Minibinder variants against a predicted exonuclease, trial by trial

The target is the Inhibitor of KinA sporulation pathway protein (predicted exonuclease) from Thioalbus denitrificans, possibly a single domain of it.

Target sequence: MNMRTEPPAIATPLLVVDLEATCWDPNDRSRPAPRPGWRYAGEIIEIGAMRVDPRDWRILQRFQTFVRPSYHPQLSDYCRRLTHIRQEDVDSAPTFPQALAAFVQAFAIAPDQPPAWGSWGAYDLLQLEDECRKHGLPFPLAGARHTNLKDRAARQLGTPRRGIAATLRHLGLKFEGVPHRALEDVRNIVRVLEAADLQTPPPTGP

Starting minibinder: VEVLSVKVDKDGDLIIRYRDEDGEEKTVKVPKSRRPQRHPILGVLTEVKDKKVTKVIIIFDGSSLEIDIT

Predicted complex (target, then binder):
């Protein structure tokens, strides 16, 4: 444990984000590689988010959308089995630029004042940056404080980094709902935040 | 407490199904005249107060439609 590097306080409502993306069986020889300039071959197919109050982690807002993948529009069998997202869910979904615009609108994200946000690990940050780059879009949370909630939970609990379900089990809880669906994962992340008491001290006035 | 689905029916109306705090499933029908024509649903935002869903906001390109369900 690094005693001198206490995490910064989370003093404002936190936007907790989880993504699902296209994926392929690692043994599938036809699985795509990332194209030049891409970090990931996968494309976002679901965005889930909750705004939560860091004082007690109560849920204030929930957002969900499916996203239609541009470069690999047919979901692999592996992806469908893992995420439980159906082909018709993505075929009728907005494109990533439209879905990103809806996400920005939903949370009233101002480009010069983006909200503090977090995710379970760094993947969601890197995937969002990558997806914005793929589509020639500015990243709406650029400059926002991002919290890696997997790291924060591990530090708070004195444990190795773990997945959401394993962290819940450490806390004596079971994952609720369908794993690998974005809003279900977010809800369970929030259950970790509350149970682990990741409450940061509120900011003090003058 | 939970939005179960948001669908457009055959007449173009929005059908919102949700479960309230008591576990009862409820349905709100929003006439197509209240939503922008030819704009697909881009996302669904819900507001929660005291563990209850109080508003459902349907997001369209450049606009939104707010349904108060209190």

Every structure here is a computed model and every outcome a prediction drawn from how the modelled interface scores; nothing has been measured.

1. The first variant is V8I, on the binder's first strand. Val8 makes no steady contact with the target, so this substitution adds one carbon to a greasy side chain away from the interface. The variant comes out ahead in the prediction and becomes the incumbent, so Ile8 is carried forward. Ile8 has no steady target contact either, so the contacts don't explain the gain. A slightly larger hydrophobic side chain may help the binder's own packing, but that is only an inference.

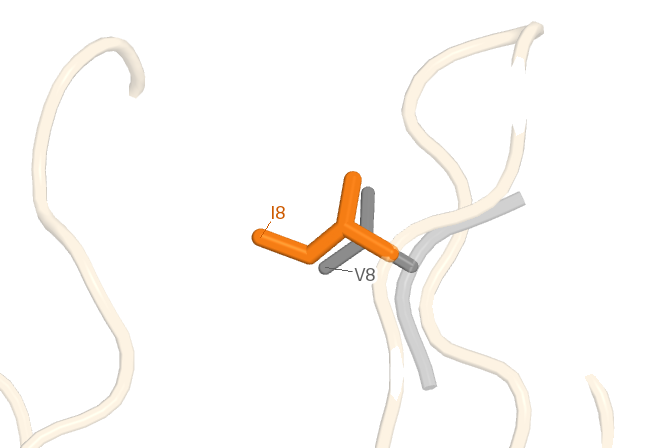
Close-up of V8I, with the old side chain in gray and the new one in orange; target residues would be blue, but none is close enough to be drawn. Here and below, any dashes link polar atoms that lie close in one sampled model; the text follows the consensus of the predictions, so the two can differ.

2. Next comes L45V + T46L + F60I. Leu45 and Thr46 are neighbors on the binder's fourth strand. Leu45 packs against the target's Gln61, Ala106 and Phe107, while Thr46 pairs backbone to backbone with the target's Arg62. Phe60, on the fifth strand, only grazes the target's Gln105. Predicted affinity falls sharply, and the incumbent stays. The model offers no reliable placement for the three new side chains, so their contacts can't be described. Valine is smaller than leucine and may fill the space at position 45 less well, but the three substitutions can't be separated here.

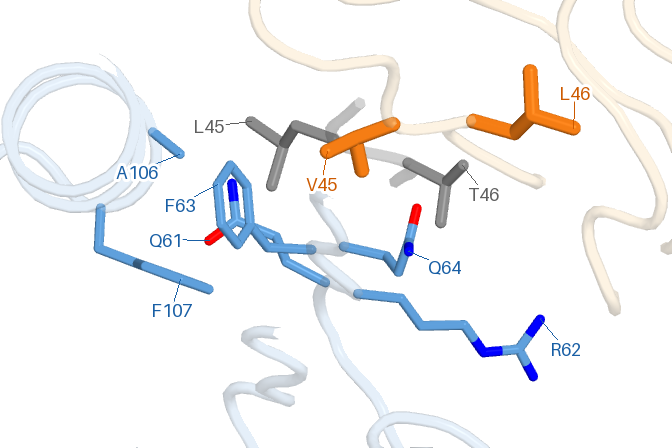
Close-up of L45V and T46L, with the variant laid onto the earlier design's pose, near target residues Gln61, Arg62, Phe63, Gln64, Ala106 and Phe107.

3. This variant is E47Q, again on strand four. Glu47 lightly touches the target's Leu60 and Gln61. The substitution keeps nearly the same size and shape but removes the negative charge. Computed binding goes down, and Glu47 is retained. Gln47 makes the same light contacts with Leu60 and Gln61, so the contact pattern doesn't account for the drop. The lost charge is the obvious chemical difference, and may be what matters.

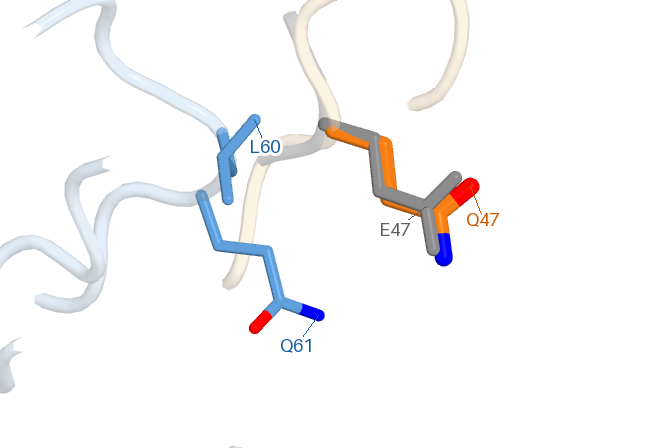
Close-up of E47Q beside target residues Leu60 and Gln61.

4. T46W puts a large aromatic side chain in the middle of strand four. Thr46 is small, and its listed contact is the backbone pairing with the target's Arg62. The variant comes out far behind in the prediction, so Thr46 stays in the incumbent. No dependable pose emerges for Trp46, which leaves open whether the backbone pairing survives. The likely problem is bulk: tryptophan is far larger than threonine.

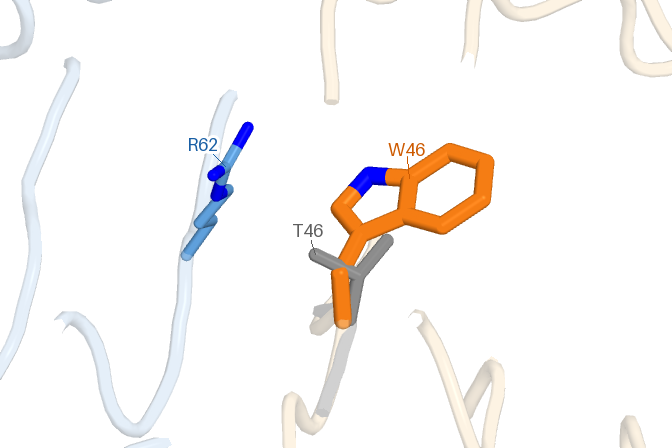
Close-up of T46W beside the target's Arg62.

5. L42I + V48N changes both ends of the binding stretch of strand four. Leu42 hydrogen-bonds through its backbone to the target's Thr65, and its side chain packs on the target's Pro94 and Gln98. Val48 packs on the target's Ile59 and pairs by backbone with Leu60. The modelled interface deteriorates badly, and neither substitution is kept. The new residues have no trustworthy placement. Asparagine is polar where valine made a hydrophobic contact, which may contribute, though the pair doesn't show how much each substitution costs.

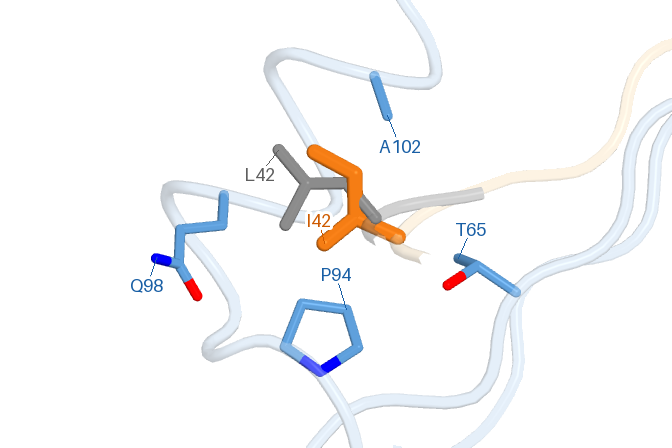
Close-up of L42I near target residues Thr65, Pro94, Gln98 and Ala102.

6. The next variant is E2Y + V44L + V48I. Glu2, on the first strand, sits near the target's Glu184, a pairing of like charges. Val44 pairs backbone to backbone with the target's Gln64. Val48 packs on Ile59 and pairs with Leu60, as before. Predicted affinity is lower than the incumbent's, and all three substitutions are dropped. Tyr2 finds no steady partner, Leu44 keeps its backbone pairing, and Ile48 keeps its own while also packing on the target's Arg62. The binder's Glu47 even gains a hydrogen bond to Gln61. On contacts alone this looks no poorer, so the loss remains unexplained.

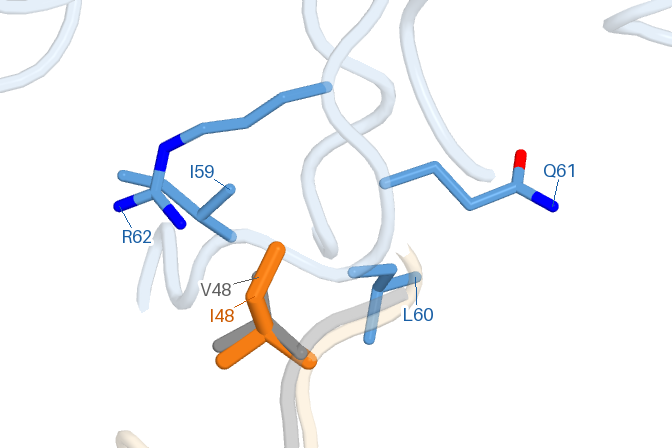
Close-up of V48I near target residues Ile59, Leu60, Gln61 and Arg62.

7. E2K + E47S removes two negative charges from the binder. Glu2 is the residue near the target's Glu184, and Glu47 is the one lightly touching Leu60 and Gln61. Computed binding goes down, and both glutamates remain. Neither new side chain is placed with confidence. A lysine near Glu184 should be favorable on charge grounds, so the shorter, uncharged Ser47 may be the costly half, but this variant can't prove it.

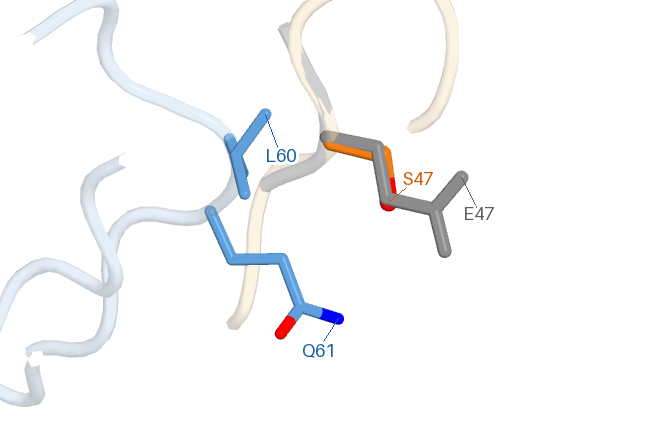
Close-up of E47S beside target residues Leu60 and Gln61.

8. T46Q + I59F pairs a longer polar side chain on strand four with an aromatic one on strand five. Thr46 offers its backbone pairing with the target's Arg62. Ile59 packs on the target's Phe63, Ala102 and Ala106. The modelled interface improves, and both substitutions enter the incumbent. Gln46 keeps the backbone pairing and adds a further hydrogen bond to Arg62. Phe59 packs on Ala102, Gln105 and Ala106, giving up Phe63, and the binder's Val48 now also packs on Leu60. Glutamine's extra hydrogen-bonding capacity probably suits Arg62, though the gain belongs to the pair.

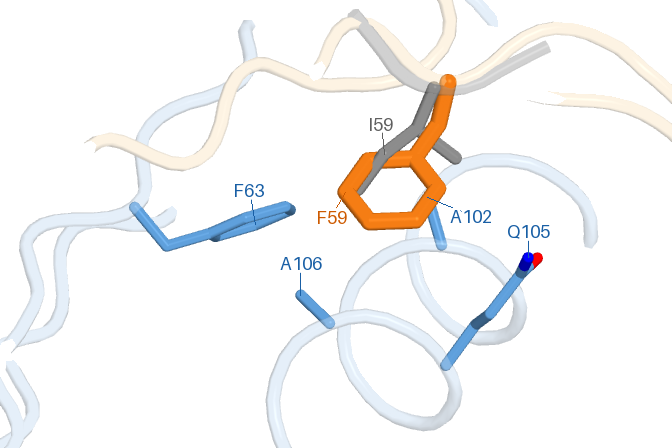
Close-up of I59F near target residues Phe63, Ala102, Gln105 and Ala106.

9. P40K lies in the loop leading into strand four. Pro40 makes only slight contact with the target's Ser92. The substitution swaps a rigid, uncharged residue for a long, positive one. The prediction is about level with the incumbent, so Pro40 is kept. Lys40 hydrogen-bonds to the backbone of the target's Ala93, but it also sits near the target's Arg68, a like charge, and the binder's Phe59 loses its packing on Ala102. The gain and the costs may roughly cancel.

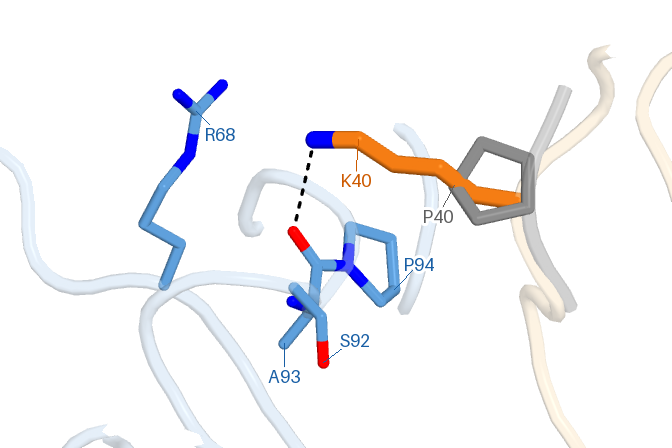
Close-up of P40K near target residues Arg68, Ser92, Ala93 and Pro94.

10. Q46V + F59I returns position 59 to isoleucine and makes position 46 hydrophobic. Gln46 holds Arg62 through its backbone pairing and an additional hydrogen bond, while Phe59 packs on the target's Ala102, Gln105 and Ala106. The variant comes out far behind in the prediction, leaving Gln46 and Phe59 in place. The new pair has no confident arrangement against the target. Valine's side chain cannot hydrogen-bond to Arg62, a plausible part of the loss, but the two substitutions came together.

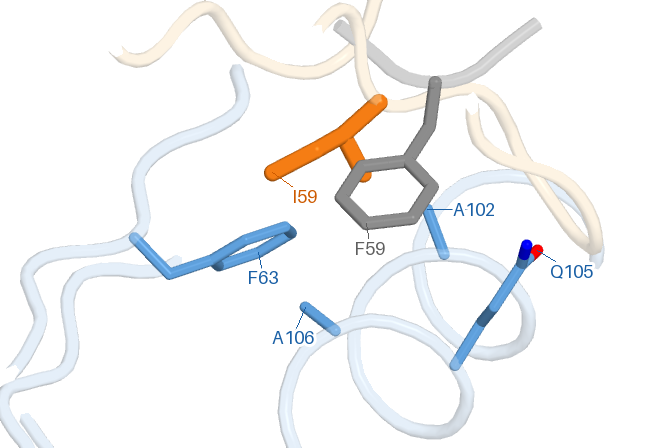
Close-up of F59I, with the variant laid onto the earlier design's pose, near target residues Phe63, Ala102, Gln105 and Ala106.

11. F59W exchanges one aromatic side chain for a larger one on strand five. Phe59 packs on the target's Ala102, Gln105 and Ala106. Predicted affinity drops steeply, and Phe59 stays. Trp59 still packs on Gln105 and Ala106 but no longer on Ala102, and the binder's Leu45 loses its packing on the target's Phe107. The indole is probably too large to be accommodated without disturbing its surroundings.

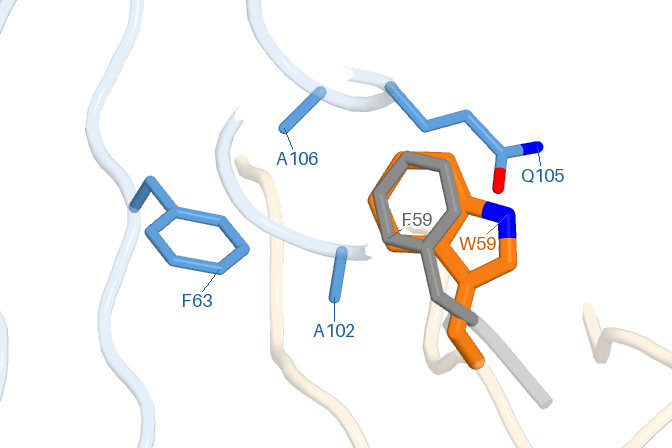
Close-up of F59W near target residues Phe63, Ala102, Gln105 and Ala106.

12. Q46Y places an aromatic ring at position 46 on strand four. Gln46 has its backbone pairing and extra hydrogen bond with the target's Arg62. Computed binding goes down by a wide margin, and Gln46 is retained. Tyr46 has no reliable pose. Tyrosine can hydrogen-bond, so polarity alone doesn't explain the result; its bulk is the likelier trouble, in keeping with T46W.

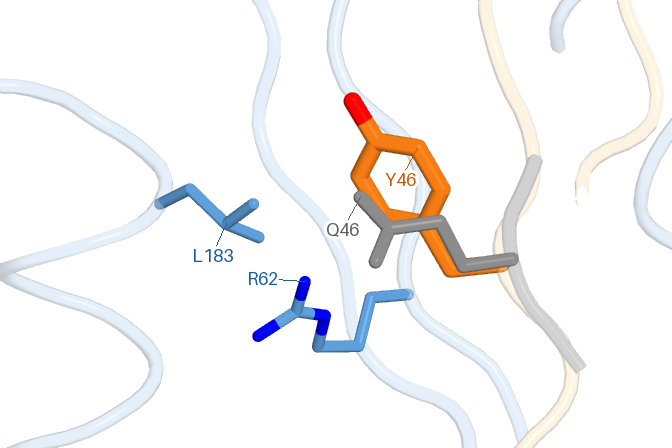
Close-up of Q46Y near target residues Arg62 and Leu183.

13. L42V trims the side chain at position 42 by one carbon. Leu42 bonds through its backbone to the target's Thr65 and packs on Pro94 and Gln98. The variant comes out behind in the prediction, and Leu42 stays. Val42 keeps the backbone bond and the packing on Pro94, but contacts Ala102 instead of Gln98. The shorter side chain probably fills this site less well.

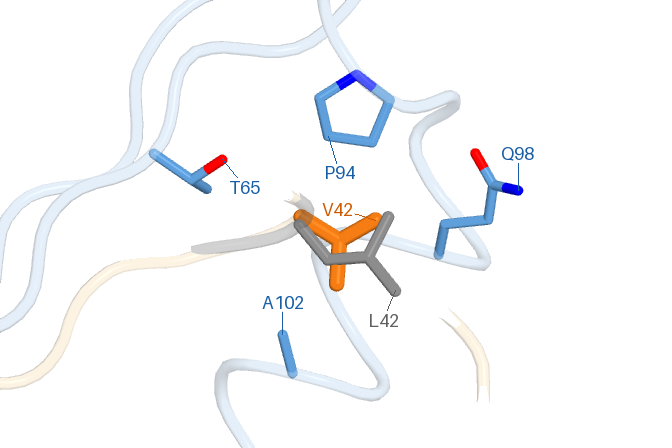
Close-up of L42V near target residues Thr65, Pro94, Gln98 and Ala102.

14. E47R reverses the charge at position 47. In the incumbent, Glu47 both hydrogen-bonds to and packs on the target's Gln61. Predicted affinity falls heavily, and Glu47 is kept. Arg47 isn't placed with any confidence. The target's Arg62 directly follows Gln61, so a positive side chain here may meet repulsion where a negative one would not.

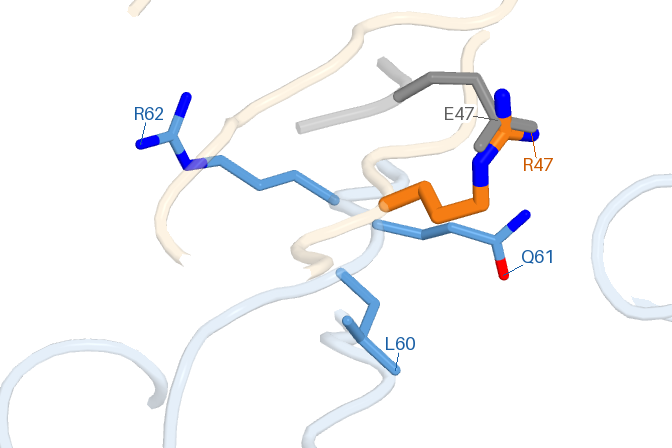
Close-up of E47R, with the variant laid onto the earlier design's pose, near target residues Leu60, Gln61 and Arg62.

15. K51D + V53A + D61E works at the margins. Lys51 and the binder's Asp61 are loop residues without steady target contacts, and Val53, on strand five, lightly touches the target's Arg62. Predicted affinity rises, and all three substitutions join the incumbent. Asp51 now lightly touches the target's Ile59, Arg62 and Arg187; Ala53 still brushes Arg62; and the binder's Glu61 grazes Gln98. Val48 also gains packing on the target's Gln61. A negative charge near two arginines is a likely help, but nothing separates K51D from its companions.

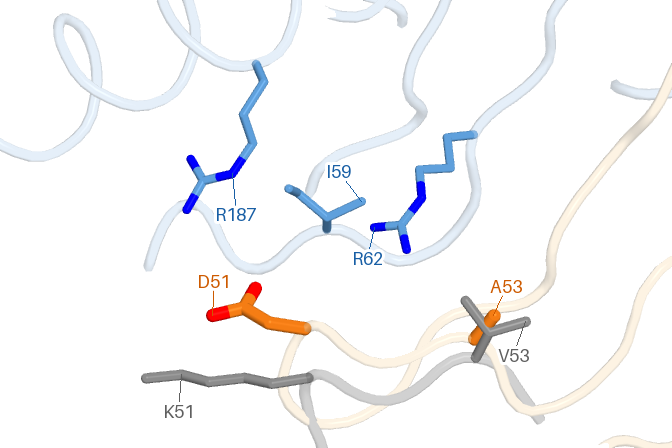
Close-up of K51D and V53A near target residues Ile59, Arg62 and Arg187.

16. L42M + L45V + F59Y alters three packing residues at once. Leu42 packs on the target's Pro94 and Gln98 and bonds by backbone to Thr65. Leu45 packs on Gln61, Phe63, Ala106 and Phe107, and Phe59 on Gln105 and Ala106. The modelled interface deteriorates severely, so the incumbent stands. None of the new side chains has a dependable placement. Tyrosine adds a polar hydroxyl to a largely hydrophobic contact, one possible cause among three changes.

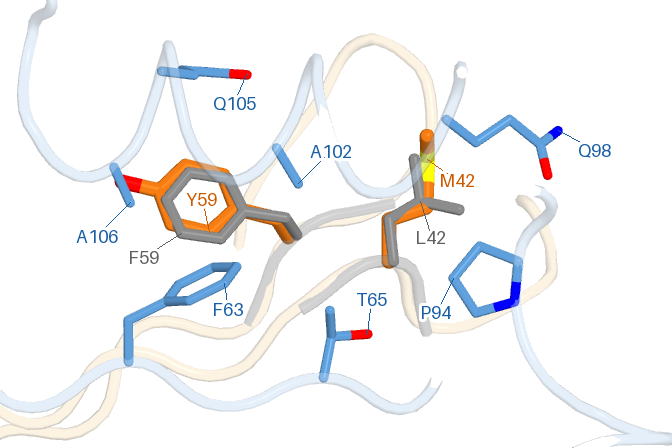
Close-up of L42M and F59Y near target residues Phe63, Thr65, Pro94, Gln98, Ala102, Gln105 and Ala106.

The overall best is therefore the variant from trial 15, carrying V8I + T46Q + I59F + K51D + V53A + D61E, and its predicted affinity is far higher than the starting design's.

Final minibinder: VEVLSVKIDKDGDLIIRYRDEDGEEKTVKVPKSRRPQRHPILGVLQEVKDDKATKVIIFFEGSSLEIDIT

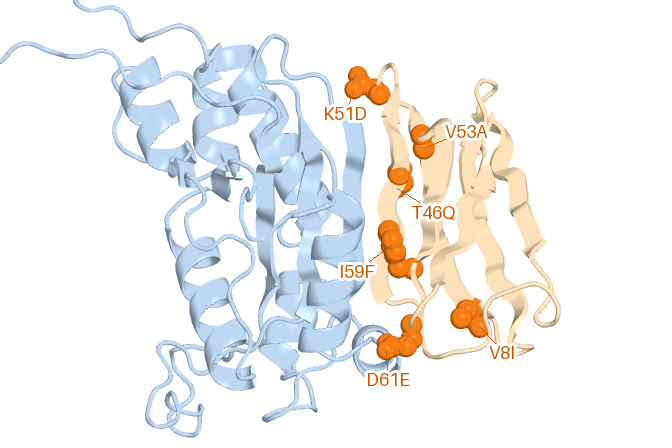
The whole final complex, with the target in pale blue, the binder in pale orange, and the side chains that differ from the start as orange spheres.

What this target wants, as far as the predictions favor anything, is a well-filled strand four running along its own strand at residues 60 to 65. Backbone pairing from binder positions 44, 46 and 48 supports that arrangement, and the side chains refine it.

Position 42 favors leucine: valine alone is worse, and isoleucine and methionine appear only in losing combinations. Leucine is also the safer choice at 45, though valine there was never tested alone. Position 48 suits valine in the final model; asparagine and isoleucine lost only in company.

Position 46 favors glutamine facing Arg62, although its gain came together with I59F. Large aromatics look poor there, since tryptophan and tyrosine each failed alone. Position 47 favors glutamate: neutral glutamine is worse, and positive arginine much worse.

Position 59 wants a hydrophobic side chain of moderate size against the target's helix around Ala106. Phenylalanine serves in the best design and isoleucine in the starting one, while tryptophan alone is strongly disfavored. At the edge, an acidic residue at 51 near Arg62 and Arg187 is a reasonable but unisolated choice. Position 40 appears tolerant, with proline and lysine about equal.